# Fitting a minibinder to a mixed helical surface on a DUF2268 protein

This site posed the problem of covering a strip of aliphatic and aromatic side chains while accommodating the charged and polar groups beside it. The target was a DUF2268 domain-containing protein from Pseudomonadota, and the binder was a three-helix miniprotein of 72 residues. All structures and binding effects described here were computed, not measured.

Target sequence: MQPDPSDRLFHLIAHEYGHIEQDPALDDENAPTTVLRQSLIEGTAELVAELISGQVSNVHLQSWTQGHVDEIDARFLADADSSDLSGWLYNGVGTPDQPGDLGYWVGYRIARAFYDKAGDKRAALRTLLDLKNPKDILAGSGWGTGPHG

Starting binder: SKEEEKEIERKIKEIMRKLKELGFSEAMARKIIRRIRFELKLIEDIKKKIKILREVIKFLEIMIELKKAREQ

This is the structural model for those sequences.
Amino acid sequence: MQPDPSDRLFHLIAHEYGHIEQDPALDDENAPTTVLRQSLIEGTAELVAELISGQVSNVHLQSWTQGHVDEIDARFLADADSSDLSGWLYNGVGTPDQPGDLGYWVGYRIARAFYDKAGDKRAALRTLLDLKNPKDILAGSGWGTGPHG
Amino acid sequence: SKEEEKEIERKIKEIMRKLKELGFSEAMARKIIRRIRFELKLIEDIKKKIKILREVIKFLEIMIELKKAREQ
Repeated sequence: MQPDPSDRLFHLIAHEYGHIEQDPALDDENAPTTVLRQSLIEGTAELVAELISGQVSNVHLQSWTQGHVDEIDARFLADADSSDLSGWLYNGVGTPDQPGDLGYWVGYRIARAFYDKAGDKRAALRTLLDLKNPKDILAGSGWGTGPHG
Repeated sequence: SKEEEKEIERKIKEIMRKLKELGFSEAMARKIIRRIRFELKLIEDIKKKIKILREVIKFLEIMIELKKAREQ
């Protein structure tokens, strides 16, 4: 079922507010980026949106990816350092067989895992918002250490 | 009705002011407003449109209060 229109708008507003709270340097269009870095930028905003609004983003996408998580995760890890975002982000609505913007979902799962493992939730959120080292976030999250096949 | 349509525009202006208060740039606030208008366009019941806008305003008021408390 689709979320209520108000709930979708609450999530959108909270997501964009998350970007306001992120380090302004992350919005530098001239800075190089990677699939991992950009997915964490968007995934942290998704986590902020969930924390503020109570709305879980991409519920439809989570249902849609069931049975494919290990494949998606393996592809993401293979692409993590790539500067080519087109397989993961800002790539439209997708198709019934291949949803768009999977980087939002994967980035959210990494950010959530990092946040959940932290003893100090406020410090973890600050680290995510600053995003000094995307690889440190990935390693600290424990994401990608499970089965891939 | 025309009065309800004027109410929609008044509420959208209020939302714009609150977005700016939260720190959204003019450009980003207008993008959010465009998305709000898109969502409302899918709804035929004008009273439901007004209800949604009222709920968005209430949500923004909560966010503003949280921002103020954090800055203390």

The strip comprised target Leu9, Phe10, Leu12, Ile13, Tyr17 and Ile20, with target Ser6, Arg8 and Glu16 on the same helix and target Ile52 and Ser53 on another. Below, residues belong to the binder unless marked as the target's. Each trial mutated the incumbent, the best design up to that point, and was compared with it.

## Trial 1: L19K/E39R/K67R

Glu39 on helix 2 formed a salt bridge with target Arg8 and lay against target Leu9, while Leu19 and Lys67 grazed target Ile13 and Tyr17, respectively. Predicted affinity decreased sharply, and no reliable pose emerged. Arg39 may have repelled target Arg8, although its effect was not isolated.

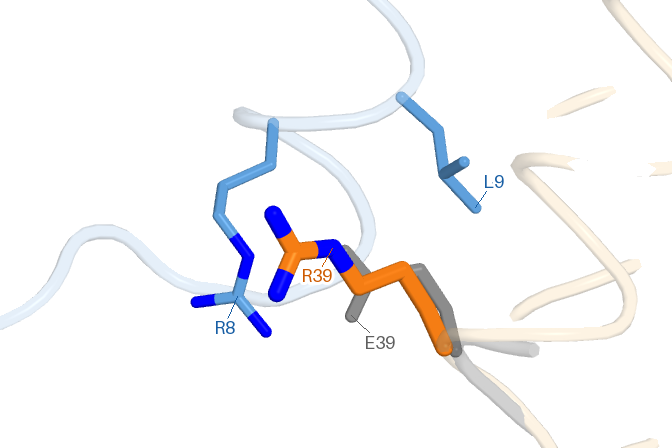
E39R overlaid on the incumbent's pose near target Arg8 and Leu9, with the old side chain gray, the new one orange and target residues blue. These views use one predicted model apiece and draw its polar contacts as dashes; the text goes by what most predictions agree on, which may be fewer bonds.

## Trial 2: M28T/K31M/R70Q

On helix 2, Met28 touched target Glu16 and Lys31 had no steady partner. Arg70 on helix 3 hydrogen-bonded to target Tyr17 and paired with target Glu21. The predicted effect was positive, and this design became the incumbent.

Thr28 kept its contact, Met31 settled against target Leu12 and Glu16, and Ile32 reached target Ile13, while Gln70 disengaged. The added nonpolar packing plausibly outweighed the lost polar interactions.

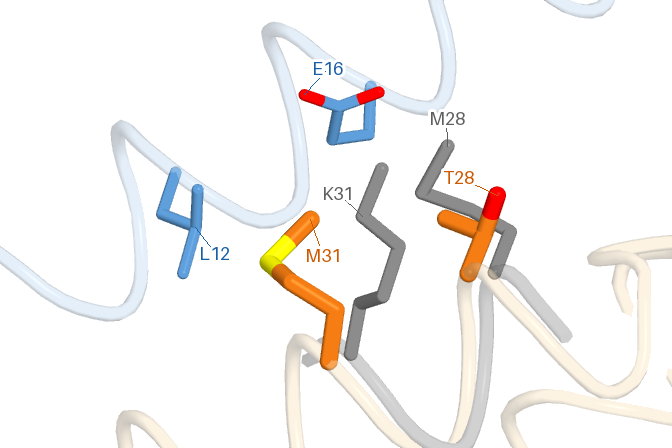
K31M and M28T beside target Leu12 and Glu16.

## Trial 3: L22R/E39A/F59Y

Leu22 on helix 1 rested on target Tyr17, and Glu39 paired with target Arg8. Phe59 on helix 3 spanned target Phe10, Ile13, Ile52 and Ser53. The predicted effect was strongly negative, leaving no dependable pose. Removing the salt bridge and adding polar groups at nonpolar contacts could both have contributed.

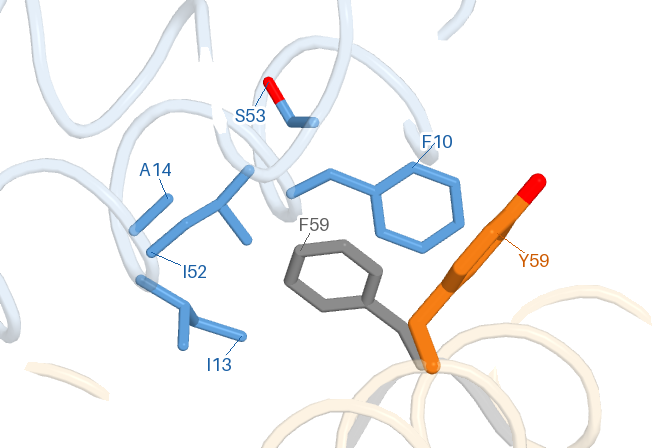
F59Y overlaid on the incumbent's pose among target Phe10, Ile13, Ile52 and Ser53.

## Trial 4: F24Y/I36N/F59M

The loop residue Phe24 covered target Glu16, Tyr17 and Ile20, Ile36 on helix 2 met target Leu9, and Phe59 bridged the target helices. A large decrease in predicted affinity followed. The binder could not be placed confidently, but an asparagine amide seemed a poor partner for leucine, since burying it sacrifices hydrogen bonds to water.

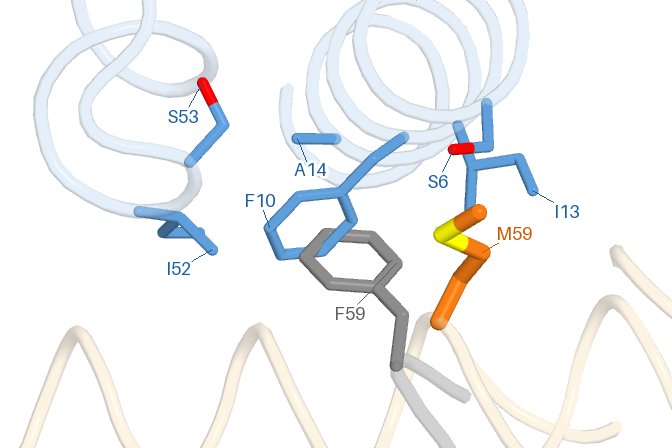
F59M near target Phe10, Ile13, Ile52 and Ser53.

## Trial 5: F24L/E39A/K67L

These mutations replaced the Phe24 ring over target Tyr17, the light touch of Lys67 on that tyrosine, and the Glu39 charge facing target Arg8. Predicted affinity decreased steeply, with no trustworthy pose. Separate parts of the interface may have weakened together.

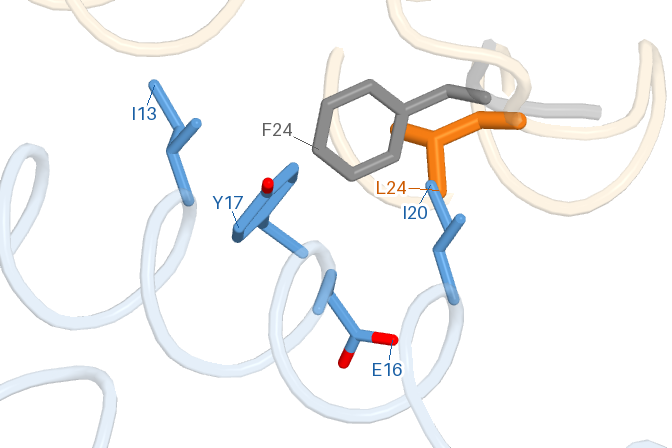
F24L beside target Glu16, Tyr17 and Ile20.

## Trial 6: L22F/G23M/E39L

Leu22 contacted target Tyr17, Gly23 in the loop skimmed target Ile20, and Glu39 met target Arg8 and Leu9. The predicted effect was heavily negative, and the pose was uncertain. Leucine could offer packing but no salt bridge, and the bulkier residues may also have strained the loop.

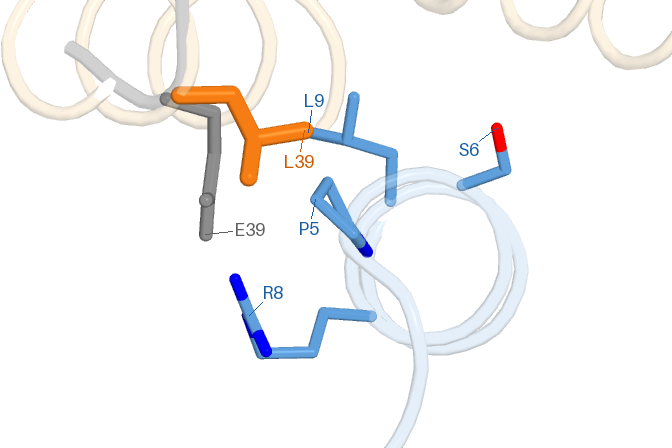
E39L overlaid on the incumbent's pose near target Arg8 and Leu9.

## Trial 7: L19F/I32R/E39A

Ile32 on helix 2 lay against target Ile13, which Leu19 only brushed, and Glu39 faced target Arg8. Predicted affinity decreased greatly. No convincing complex formed, perhaps because a charge entered a nonpolar contact just as the salt bridge was removed.

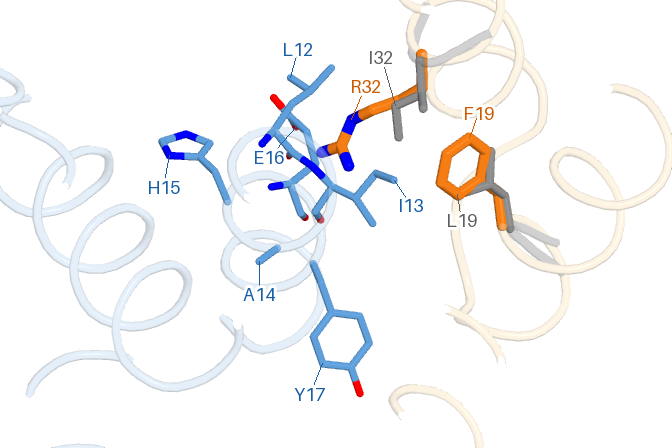
I32R and L19F overlaid on the incumbent's pose near target Leu12, Ile13, Glu16 and Tyr17.

## Trial 8: F24Y/I52W/F59L

Binder Ile52 on helix 3 touched target Pro5, Phe24 covered target Glu16, Tyr17 and Ile20, and Phe59 reached both target helices. The predicted effect was negative.

Tyr24 gained a hydrogen bond to the backbone of target Ile13, and Trp52 bonded to target Ser6, which Glu55 released. Leu59 kept target Phe10 and Ile13 but lost target Ile52 and Ser53, and Arg35 came near the like-charged target Arg8. The new hydrogen bonds apparently did not repay these costs.

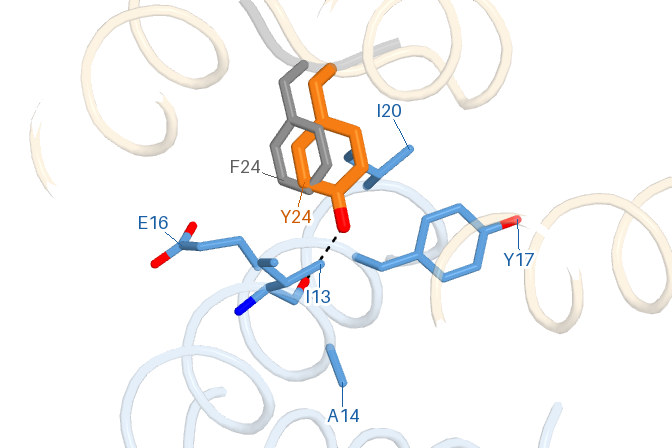
F24Y with target Ile13, Glu16, Tyr17 and Ile20.

## Trial 9: I36V/K67R/E71Q

Ile36 met target Leu9, Lys67 grazed target Tyr17, and Glu71 had no lasting contact. Predicted affinity was essentially unchanged, so the incumbent stayed. The contacts were also preserved, suggesting that the smaller, still nonpolar valine sufficed against target Leu9.

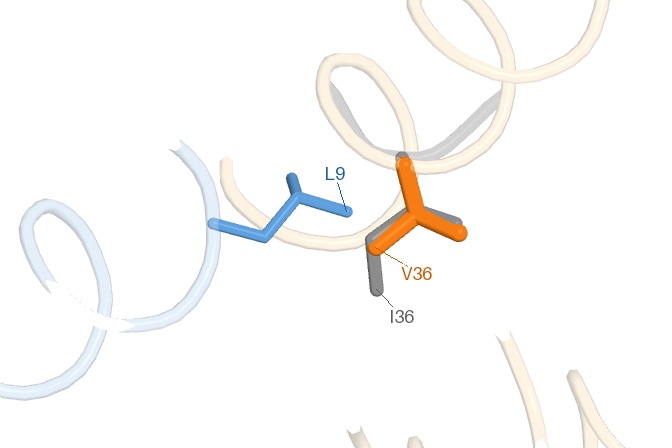
I36V beside target Leu9.

## Trial 10: L22Q/E55L/L60F

Leu22 rested on target Tyr17. On helix 3, Glu55 hydrogen-bonded to target Ser6 and touched target Phe10, while Leu60 met target Ile13. Together the mutations had a large negative predicted effect. Phe60 and Leu55 retained their packing, but the hydrogen bond vanished and Gln22 made only glancing contact, either of which could explain the decline.

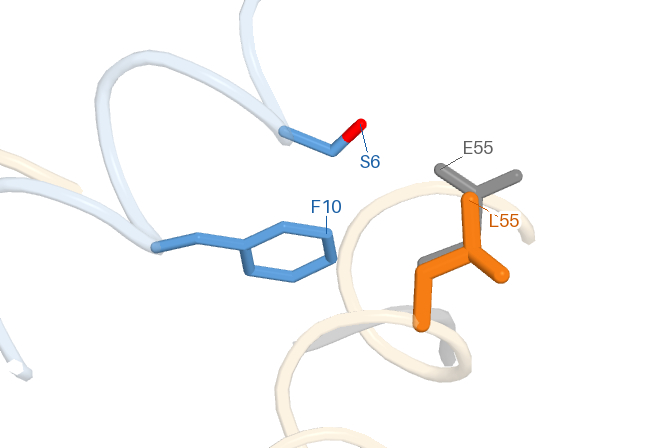
E55L beside target Ser6 and Phe10.

## Trial 11: G23S/M31V/F59W

Gly23 skimmed target Ile20, Met31 covered target Leu12 and Glu16, and Phe59 sat between the target helices. Predicted affinity decreased. Ser23 remained marginal, Val31 lost contact, Trp59 kept only target Phe10 and Ser53, and Leu60 left target Ile13. Valine was probably too short, and tryptophan too bulky to seat as phenylalanine had.

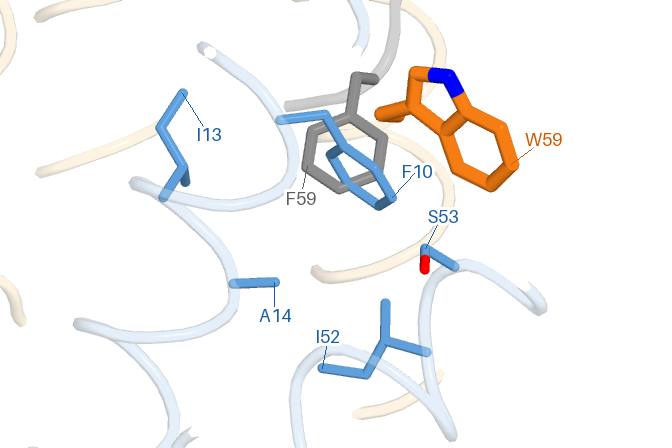
F59W among target Phe10, Ile13, Ile52 and Ser53.

## Trial 12: L19E/F24Y/K67Y

Leu19 and Lys67 lightly touched target Ile13 and Tyr17, respectively, and Phe24 lay across target Glu16, Tyr17 and Ile20. The predicted effect was strongly negative, with no reliable pose to explain it. Leu19 may have supported the binder's own core, where a charge would be costly.

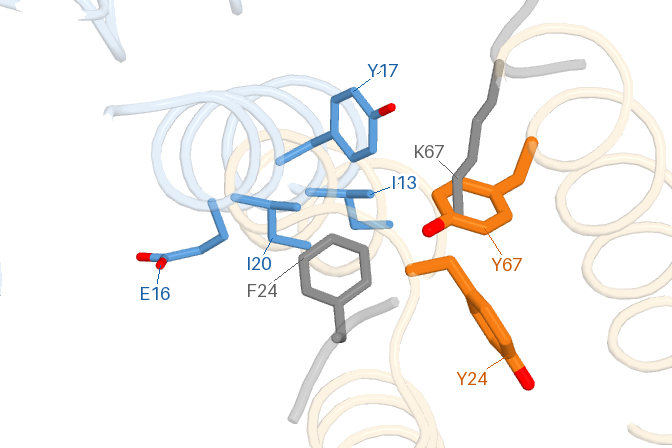
F24Y and K67Y overlaid on the incumbent's pose near target Ile13, Glu16, Tyr17 and Ile20.

## Trial 13: F24Y/I52L/M63E

Met63 on helix 3 nestled among target Ile13, Tyr17 and Ile52. Phe24 shared that tyrosine, and binder Ile52 met target Pro5. Predicted affinity decreased sharply, and the binder's placement became uncertain. Burying the Glu63 carboxylate among hydrophobic side chains was a likely cause.

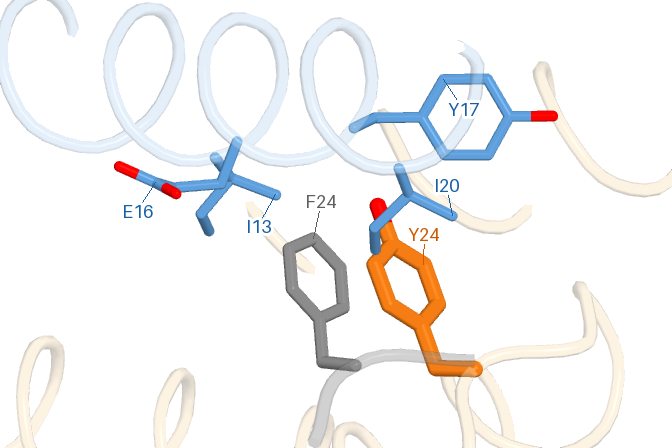
F24Y near target Ile13, Glu16, Tyr17 and Ile20.

## Trial 14: F24I/I52V/F59M

This trial replaced the Phe24 ring beside target Tyr17 and the Phe59 ring beside target Phe10, and shortened binder Ile52 beside target Pro5. The result was a decrease in predicted affinity. Val52 added target Ser6, but Ile24 kept only target Ile20 and Met59 only target Phe10. Flat rings evidently covered these patches more broadly.

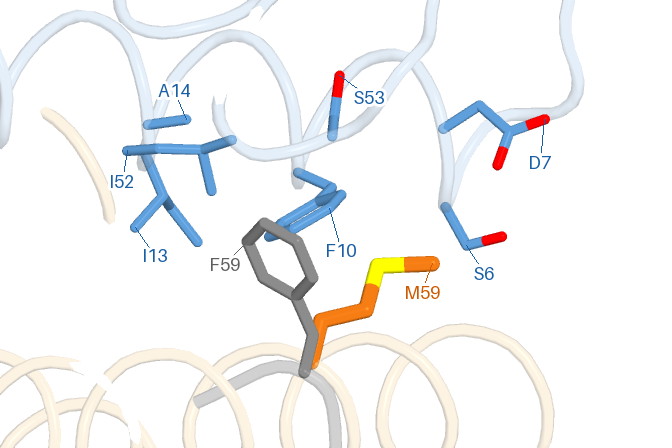
F59M with target Phe10, Ile13, Ile52 and Ser53.

## Trial 15: I32T/E55K/F59Q

Ile32 and Phe59 both contacted target Ile13, and Glu55 hydrogen-bonded to target Ser6. The predicted effect was severely negative. Thr32 barely reached the target, Lys55 touched target Ser6 without the bond, and Gln59 retained only target Phe10. Met63 also left target Ile13, suggesting that the polar replacements had loosened the hydrophobic center.

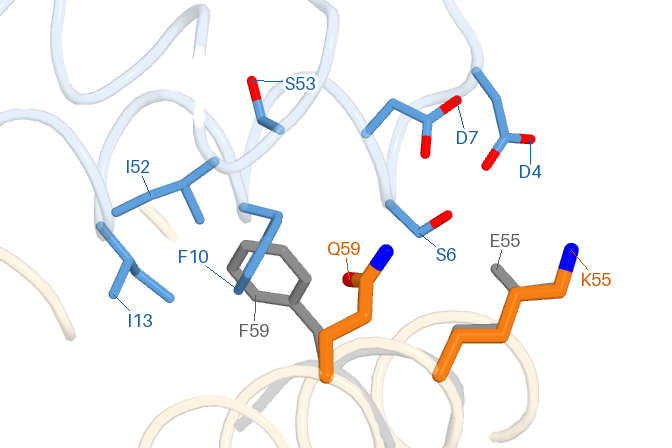
F59Q and E55K near target Ser6, Phe10, Ile13 and Ile52.

## Trial 16: E4L/I36V/E65R

Glu4 on helix 1 and Glu65 on helix 3 had no steady target partners, while Ile36 touched target Leu9. Predicted affinity increased, and all three mutations were carried forward.

Val36 kept its contact, and Leu4 and Arg65 stayed off the interface, so their contacts did not explain the gain. Since I36V had appeared in the neutral trial 9, an indirect effect of replacing the glutamates, through charge or helix stability, was possible.

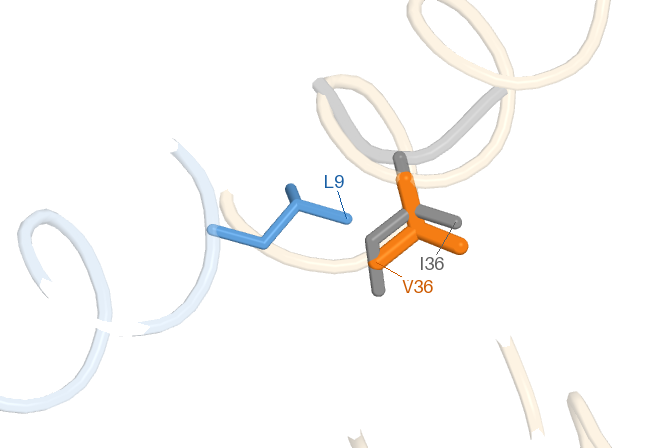
I36V with target Leu9.

## Trial 17: E55M/F59K/M63L

Glu55 bonded to target Ser6, while Phe59 and Met63 shared target Ile13 and Ile52. Against the new incumbent, the predicted effect was negative. Lys59 formed a salt bridge with target Asp7, but Met55 lost the hydrogen bond and neither Lys59 nor Leu63 held target Ile13. The ion pair seemingly could not replace those interactions.

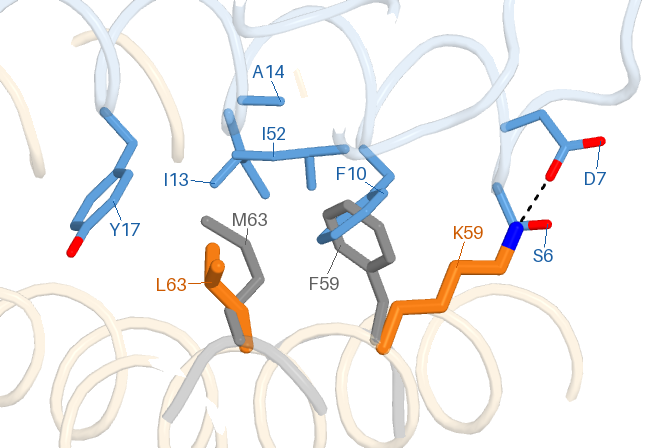
F59K and M63L among target Asp7, Phe10, Ile13, Tyr17 and Ile52.

## Trial 18: R35N/L42M/L66M

Arg35 on helix 2 lay against target Leu12, whereas Leu42 and Leu66 had no stable target contacts. Predicted affinity held about level, and the incumbent was retained. Asn35 still met target Leu12, Met42 remained uninvolved, and Met66 just reached target Ile52. The charge at position 35 appeared dispensable in this combination.

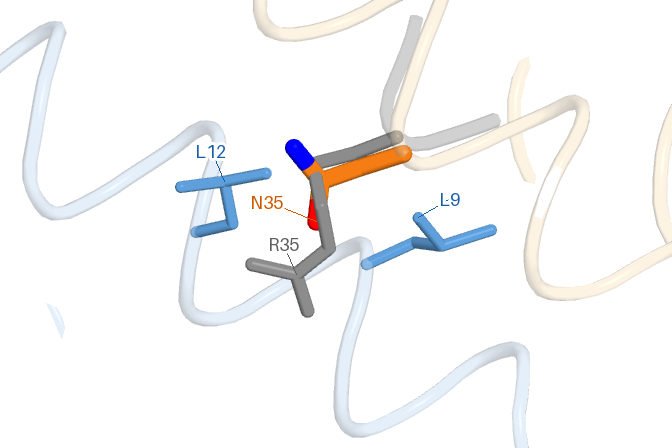
R35N beside target Leu9 and Leu12.

## Trial 19: F24H/E39R/E55T

Phe24 covered target Glu16, Tyr17 and Ile20, and Glu55 bonded to target Ser6. Glu39 paired with target Arg8 while touching target Pro5 and Leu9. Predicted affinity decreased greatly, and no credible pose remained. Charge reversal beside target Arg8 was a plausible contributor, as was the more polar ring at position 24.

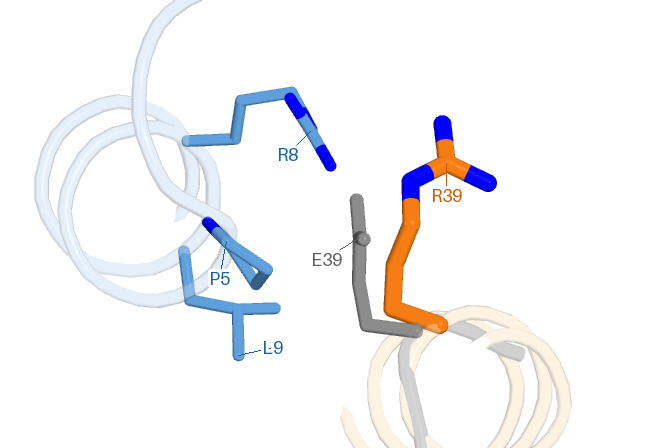
E39R overlaid on the incumbent's pose near target Pro5, Arg8 and Leu9.

## The resulting design: E4L/M28T/K31M/I36V/E65R/R70Q

The best design came from trial 16 and included the mutations of trial 2. Its predicted affinity exceeded that of the starting binder, and its interface was modelled confidently.

Final binder: SKELEKEIERKIKEIMRKLKELGFSEATARMIIRRVRFELKLIEDIKKKIKILREVIKFLEIMIRLKKAQEQ

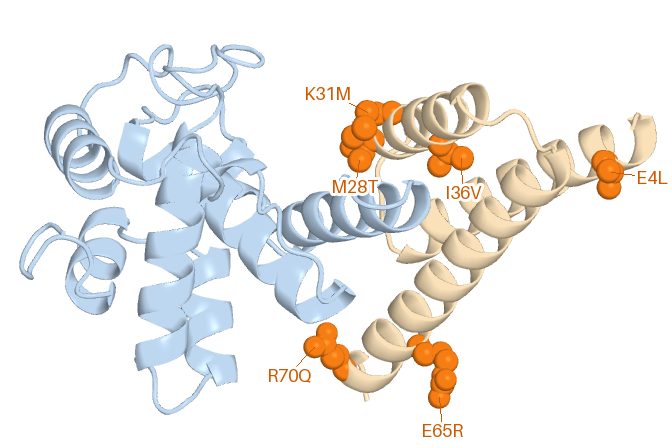
The final complex, with the target pale blue, the binder pale orange and side chains that differ from the start as orange spheres.

## What the predictions favored

Because mutations came in groups, the preference at each position remained an inference. The predictions favored phenylalanine at position 59, spanning target Phe10, Ile13, Ile52 and Ser53, and at position 24, over target Glu16, Tyr17 and Ile20. Every trial replacing either ring lowered predicted affinity.

Around the rings they favored nonpolar packing: Ile32, Leu60 and Met63 on target Ile13, Leu22 on target Tyr17, and a long side chain such as Met31 reaching target Leu12. Val56 and either valine or isoleucine at position 36 covered target Leu9.

The favored polar partners were Glu55 for target Ser6 and Glu39 for target Arg8, and every variant lacking Glu39 lost a reliable pose. The predictions argued against putting polar or charged groups into the hydrophobic center, resizing the phenyl rings, or giving up broad packing for a new hydrogen bond or salt bridge.